# Recognition of a putative bacterial aldolase by a nanobody

The target is a putative 4-hydroxy-4-methyl-2-oxoglutarate aldolase from bacteria, possibly represented here by a single domain. The binder is a nanobody (VHH) of 121 residues.

Target sequence: MAQFANDTEMFDTMLDKLYASVISDVLDSLGARHQGMRADVRPIYEGAVVVGRAYPVLTADVYKLVDDPYGPEIDAVDSLKPDDVMVVCTQRSTRTCFWGELLSTAARARGARGIVIDGTTRDVAQITKMKFPTFATGIYMVDSAGRSIVIDHGCPVDCGGVLVNPGDIIFGDIDGVVVIPRELEKEVVPLALEKVGKENQVRDELLKGSLLRDAYNKYGVL

Starting nanobody: QVQLVESGGGLVQAGGSLRLSCAASGYTFNTYVMGWFRQAPGKEREGVAAMYPVNGVTLYADSVKGRFTISRDKGKNTVYLQMDSLKPEDTATYYCAASLSYFIKKDVDQWGQGTQVTVSS

Computed backbone of the complex, before any changes:
Amino acid sequence: MAQFANDTEMFDTMLDKLYASVISDVLDSLGARHQGMRADVRPIYEGAVVVGRAYPVLTADVYKLVDDPYGPEIDAVDSLKPDDVMVVCTQRSTRTCFWGELLSTAARARGARGIVIDGTTRDVAQITKMKFPTFATGIYMVDSAGRSIVIDHGCPVDCGGVLVNPGDIIFGDIDGVVVIPRELEKEVVPLALEKVGKENQVRDELLKGSLLRDAYNKYGVL
Amino acid sequence: QVQLVESGGGLVQAGGSLRLSCAASGYTFNTYVMGWFRQAPGKEREGVAAMYPVNGVTLYADSVKGRFTISRDKGKNTVYLQMDSLKPEDTATYYCAASLSYFIKKDVDQWGQGTQVTVSS
Repeated sequence: MAQFANDTEMFDTMLDKLYASVISDVLDSLGARHQGMRADVRPIYEGAVVVGRAYPVLTADVYKLVDDPYGPEIDAVDSLKPDDVMVVCTQRSTRTCFWGELLSTAARARGARGIVIDGTTRDVAQITKMKFPTFATGIYMVDSAGRSIVIDHGCPVDCGGVLVNPGDIIFGDIDGVVVIPRELEKEVVPLALEKVGKENQVRDELLKGSLLRDAYNKYGVL
Repeated sequence: QVQLVESGGGLVQAGGSLRLSCAASGYTFNTYVMGWFRQAPGKEREGVAAMYPVNGVTLYADSVKGRFTISRDKGKNTVYLQMDSLKPEDTATYYCAASLSYFIKKDVDQWGQGTQVTVSS
């Protein structure tokens, strides 16, 4: 039985036993074939893995120094709840970073599990040392004041080319980020756990010298 | 740096109870997942109980559910493990652990020194 007492238990199990590739494969089998973010959304440090509930944030570029340039971003970070993963749409802006060490510290204090940015971050050394899981499309030192502002949060966004609704499950590792629609999570998680079990059996067969065709015919997974 | 000191281990008869304490220092209490692992001779260290900081969610290994209770005293930076209905298979070294991320062995940031619990039949 793949029932969990709460989200925290489910996410810890997913972190321990699953990976982005198997989740993506299960989503395909259920007809959700467009849940993988673009390949340029990468962990910023070796070993970063994230799983949690999407808290989406939308930004827009600005072209002058505005009053209270950090206010809406501060509100978004302070709105994070335990087990949240912040998911940021920058509308593909390249002018500024969205994230840094102080925001990571604040997010962790709210119980957030990490962040996925369709955009850049800074403070990579500090974030790596504190082990706050961070996925981004690049690294850039230029601050957002006068360049970008949060215009909405807790709303649907496109991140990495995938529609992300509040409460969707975000899973990210070295292979990339996949989005589990909330309505599918009860199907996806048990099926992914089952598929990992079969993949382990296939691997054992292959290590013994079996032909790939024979192992595939026996277990039906690849 | 987080420093962890366990106490409360000892010898107890099956069916008895013990309470382990873990005093933590050098950090803000509300940022770490705190809990306990145990290791029996010849076995892998395994998670026993964890308490998540902000929401207070507690997680337990299946083998101890209903018998063990994790709790904390935020004012004293202390985490407790109340162990009731003890069985010989609970015999192990118990380690307090702290993690900034996830409460799994590879992600633990700080271990205590361990305290021995021996349950006699």

Residues are numbered sequentially along each chain, without an antibody numbering scheme. The site on the target combines a helical face, bearing T8, E9, D12 and L15, with a neighbouring surface, mostly loops, that includes P82, R110, G111, R113 and K131. The nanobody meets it chiefly through two of its binding loops, CDR2 and CDR3, while its framework residue K65 forms a salt bridge with target E9.

All structures and binding outcomes here are computed predictions, and none comes from an experiment. Each design makes one change to the parent sequence, meaning the best design so far, and is compared with it.

## CDR2 and the tyrosine of CDR3

For V57T, the predicted result is a decrease in binding. In the parent sequence, V57 of CDR2 rests against target T8, whereas the variant cannot be placed on the target with confidence. Threonine has nearly the shape of valine but trades a methyl group for a hydroxyl, which suggests that this contact needs a nonpolar surface.

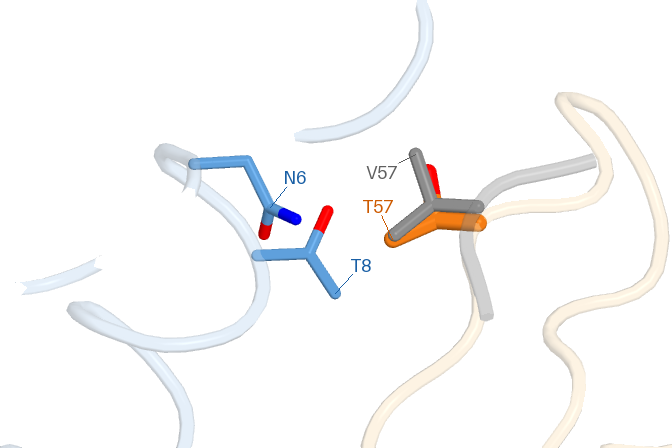
V57T is shown with target N6 and T8, with the old side chain in gray, the new one in orange and target residues in blue. Dashes in these pictures mark polar contacts in a single prediction; only those that persist from model to model count as bonds in the text.

The binder with Y52N is predicted to be weaker than the parent sequence. Y52, also in CDR2, lies against target T8 and forms a hydrogen bond with target D12. With asparagine, no reliable pose emerges. Its amide can form hydrogen bonds, but probably cannot match the reach or packing surface of the tyrosine.

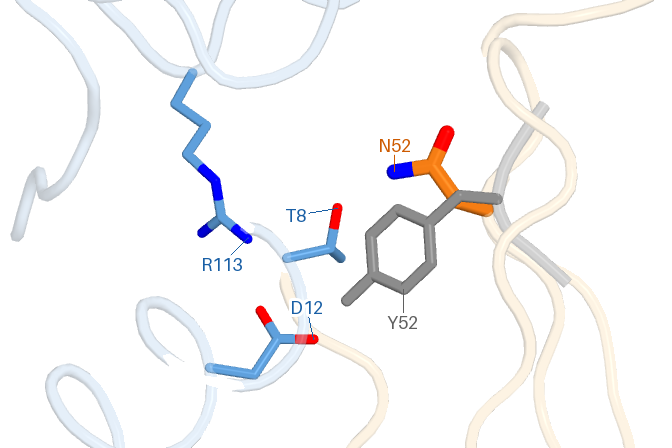
Y52N is shown with target T8, D12 and R113.

Y102M reduces modelled engagement of the target. In CDR3, Y102 packs against target L15 and R113, and methionine leaves the binding geometry uncertain. A flat ring can lie along both a leucine and an arginine, and a narrow, flexible chain may be a poor substitute.

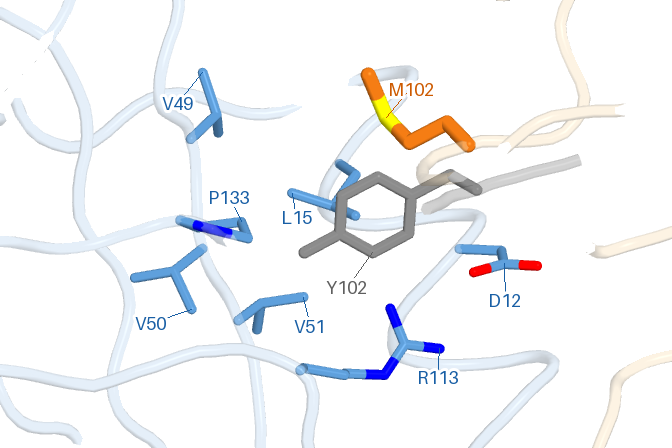
Y102M is shown among target residues including D12, L15, V49 and R113.

Following V57P, the complex shows impaired predicted binding. Valine's contact with target T8 again gives way to an uncertain pose. Proline is nonpolar, but it restricts the backbone and lacks an amide hydrogen. Together with threonine, it suggests that both the surface and the backbone geometry of valine matter.

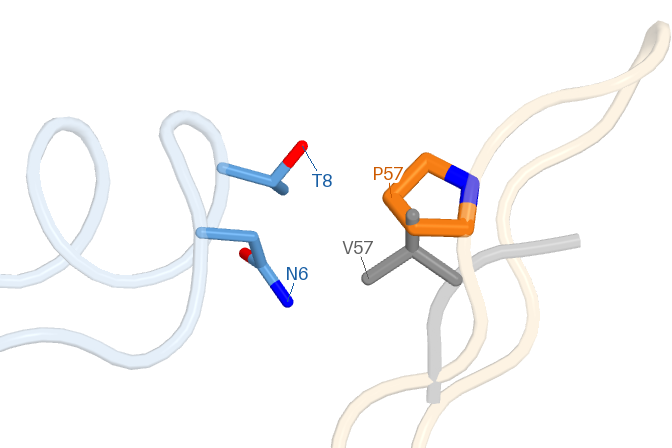
V57P is shown beside target N6 and T8.

For L59S, the computed result is a decrease in binding. The binder's L59 leans on target E9, and the serine variant has no dependable placement. Although glutamate ends in a charge, its methylene groups offer a nonpolar surface, which serine is probably too short and polar to cover.

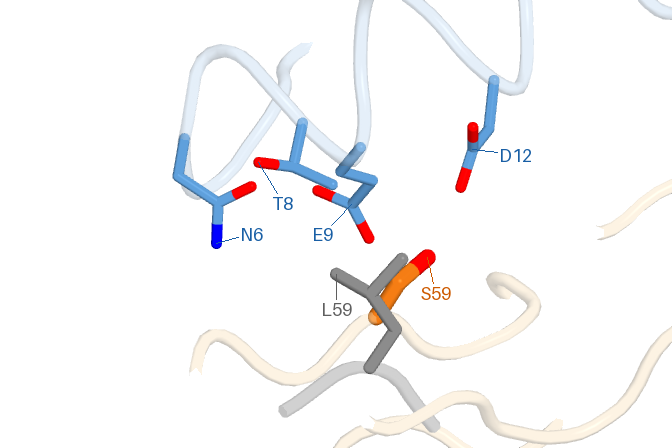
L59S is shown with target N6, T8, E9 and D12.

The design carrying V54I is expected to bind more weakly than the parent sequence. V54 of CDR2 nestles against target P82, R110 and G111, but isoleucine yields no convincing complex. Since the change keeps the chemistry and adds just one carbon, the likeliest reading is that space here is tight.

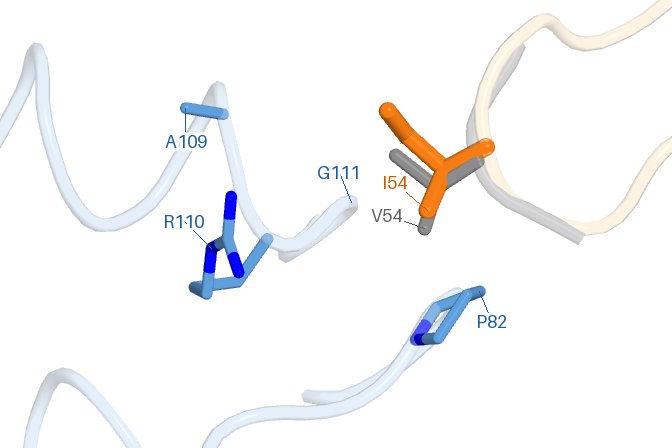
V54I is shown with target P82, A109, R110 and G111.

Y52R lowers predicted engagement relative to the parent sequence. Arginine could in principle pair with target D12, yet no settled pose replaces the tyrosine's contacts with target T8 and D12. As with asparagine, loss of the ring may be responsible, and nearby target R113 could add repulsion. The starting nanobody remains the parent sequence.

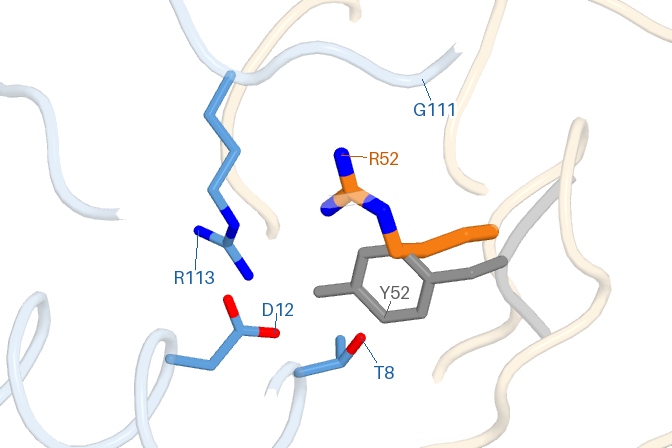
Y52R is shown with target T8, D12, G111 and R113.

## CDR1 and the contacts with target K131

Following V33I, the complex shows improved predicted binding, and this design becomes the parent sequence. Neither valine nor isoleucine at this CDR1 position keeps a steady contact with the target. The new interactions arise in CDR3, where S101 gains hydrogen bonds to target R108 and the backbone of target K131. The larger side chain may therefore act indirectly, by adjusting how the nanobody's loops sit against one another.

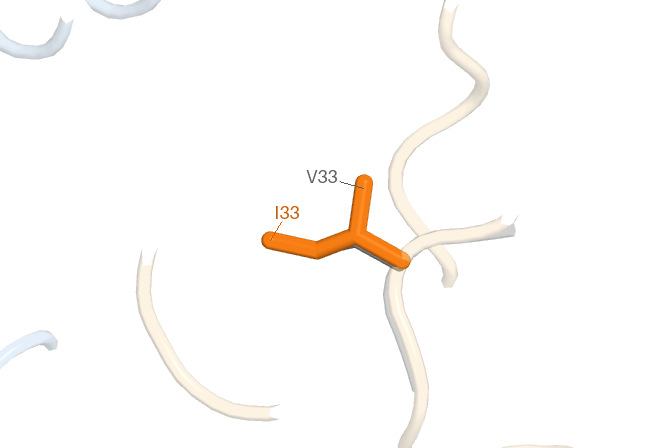
V33I is shown with no target residue close enough to be drawn.

For D109I, the predicted result is a large decrease in binding. D109 of CDR3 forms a salt bridge with target K131, and the isoleucine variant cannot be positioned reliably. A hydrocarbon side chain offers the lysine no countercharge, so the ion pair appears to be an important anchor.

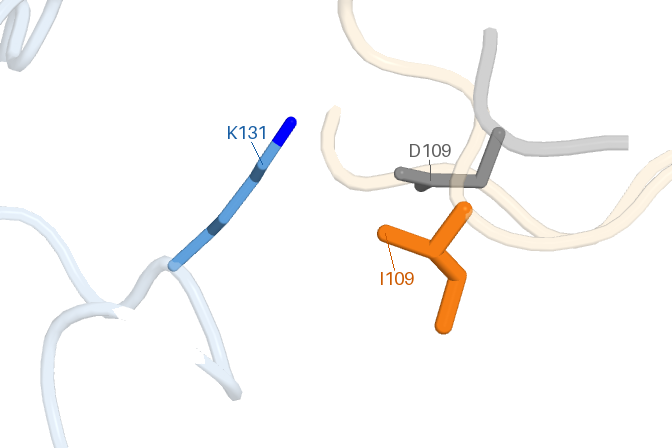
D109I is shown beside target K131.

## The target helix around D12 and D16

The binder with I104L is comparable to the parent sequence in predicted strength, and the change is not kept. I104 of CDR3 packs against target L15 and D16, while leucine retains only the latter contact. The binder's N55 gains a hydrogen bond to target T8, and its Y102 shifts a hydrogen bond from the backbone of target V51 to that of target V49. Its S101 loses the bonds to target R108 and K131, so gains and losses may roughly cancel.

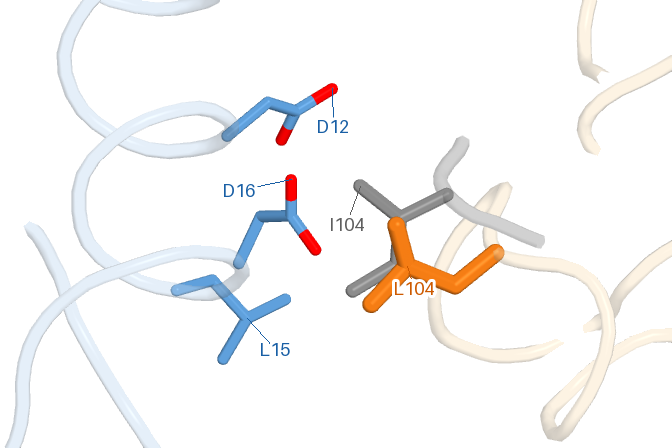
I104L is shown with target D12, L15 and D16.

Y52L sharply reduces modelled engagement. Leucine is hydrophobic and might cover target T8, but it cannot reproduce the hydrogen bond to target D12, and no trustworthy pose is found. With polar, charged and aliphatic replacements all faring worse, this position seems to need the tyrosine's combination of ring and hydroxyl.

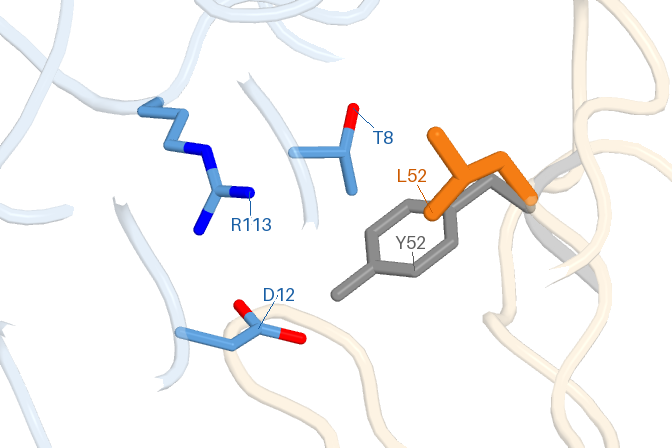
Y52L is shown with target T8, D12 and R113, with the variant laid onto the earlier design's pose.

Following I104F, the complex shows improved computed binding, and the change joins V33I in the parent sequence. The phenylalanine gives up isoleucine's packing against target L15 and D16 and only grazes target D12. The binder gains hydrogen bonds from N55 to target T8 and from Y102 to the backbone of target V49. It loses the contact of L59 with target T8 and the bonds of S101 to target R108 and K131. Leucine brings the same new hydrogen bonds without a benefit, so the contacts do not explain the improvement.

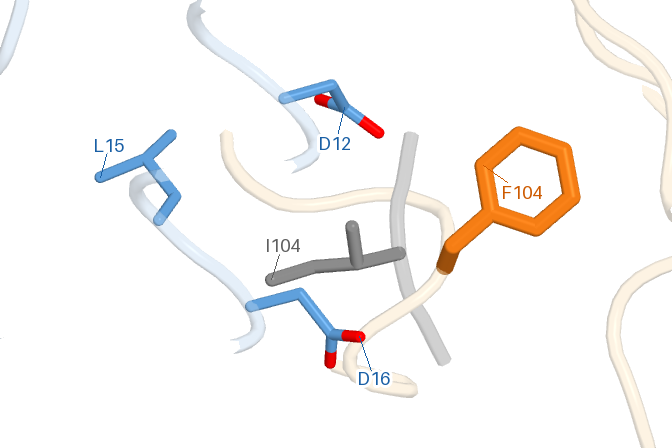
I104F is shown with target D12, L15 and D16.

## CDR3 beside target V49 and K131

For F103R, the predicted result is a large increase in binding, and the change is carried forward. The binder's F103 has no persistent contact with the target, whereas arginine lies against target L15 and V49, presumably using its long methylene chain.

Neighbouring CDR3 contacts shift too. K105 gains a salt bridge with target D12, and K106 a hydrogen bond to the backbone of target D16. The binder's Y102 now packs against target R113, giving up target L15 and its bond to the backbone of target V49. The benefit could come from the arginine itself or from a rearrangement that brings the loop's lysines to the acidic helix.

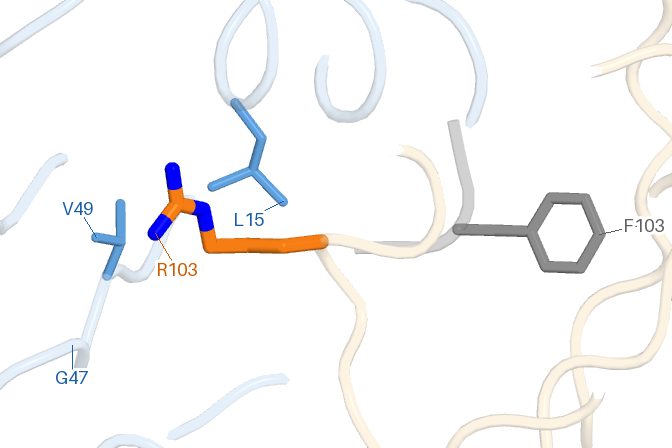
F103R is shown with target L15, G47 and V49, with the old binder laid onto the new pose.

The binder with D109R is predicted to be far weaker than the parent sequence. Its D109 both packs against target K131 and pairs with the lysine's charge, while arginine leaves the complex without a well-defined arrangement. Like charges may repel here, but neutral isoleucine is also very costly, which points to the lost salt bridge as the shared cause.

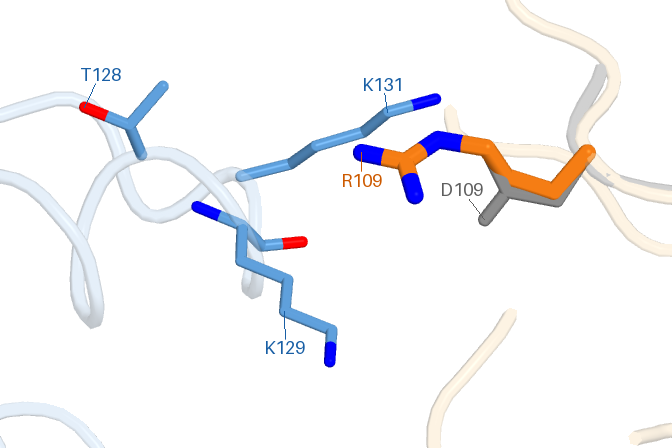
D109R is shown with target T128, K129 and K131, with the variant laid onto the earlier design's pose.

R103S leaves modelled engagement about the same, and the parent sequence keeps its arginine. Serine only brushes target L15 and V49, while the binder's K106 gains packing against target D16. Neither the charge nor the length of arginine therefore seems essential. The gain from F103R may owe more to removing phenylalanine, which perhaps holds CDR3 in a less suitable shape.

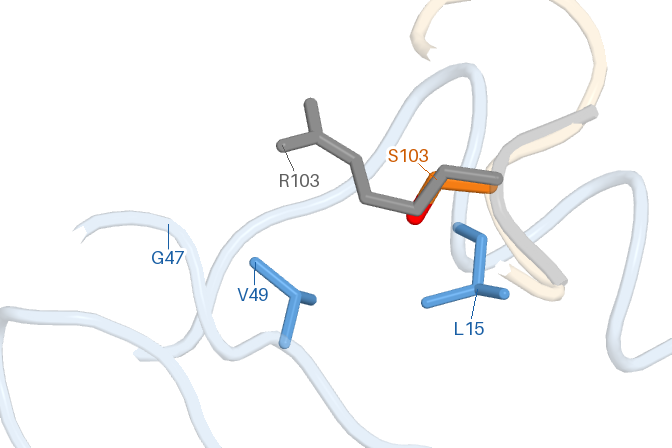
R103S is shown with target L15, G47 and V49.

## The interface as a whole

The best design combines V33I, F103R and I104F. Its predicted binding is far better than that of the starting nanobody, and its interface is modelled with confidence.

Final nanobody: QVQLVESGGGLVQAGGSLRLSCAASGYTFNTYIMGWFRQAPGKEREGVAAMYPVNGVTLYADSVKGRFTISRDKGKNTVYLQMDSLKPEDTATYYCAASLSYRFKKDVDQWGQGTQVTVSS

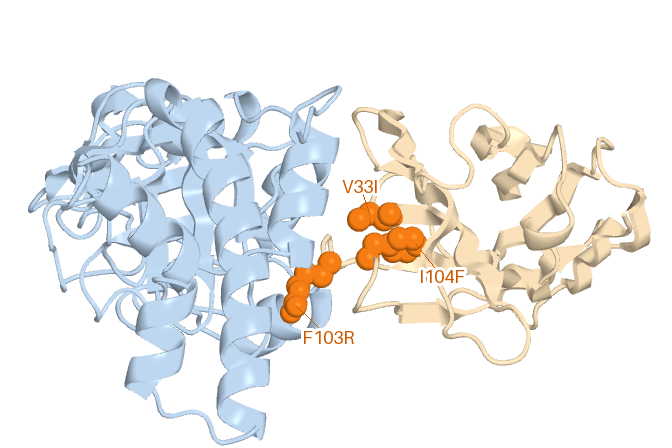
The whole final complex is shown with the target in pale blue, the binder in pale orange and the side chains changed by V33I, F103R and I104F as orange spheres.

The predictions favor a binder that keeps a close fit in CDR2. That means tyrosine at 52 for target T8 and D12, a compact valine at 54 for target P82, R110 and G111, valine at 57 against target T8, and leucine at 59 along target E9 and D12.

In CDR3, they favor tyrosine at 102 against target R113 and charges that complement the site. The binder's D109 pairs with target K131, joined in the final model by its D107, while its K105 pairs with target D12 and D16. Of these charged positions, only 109 is tested directly. Isoleucine at 33 and phenylalanine at 104 are preferred despite little or no contact, and either arginine or serine serves at 103.

The changes to avoid, by the same predictions, are replacing either interface tyrosine, enlarging the side chain at 54, placing a small polar residue at 57 or 59 or a proline at 57, and restoring phenylalanine at 103. Removing or reversing the negative charge at 109 is among the most costly changes for predicted binding.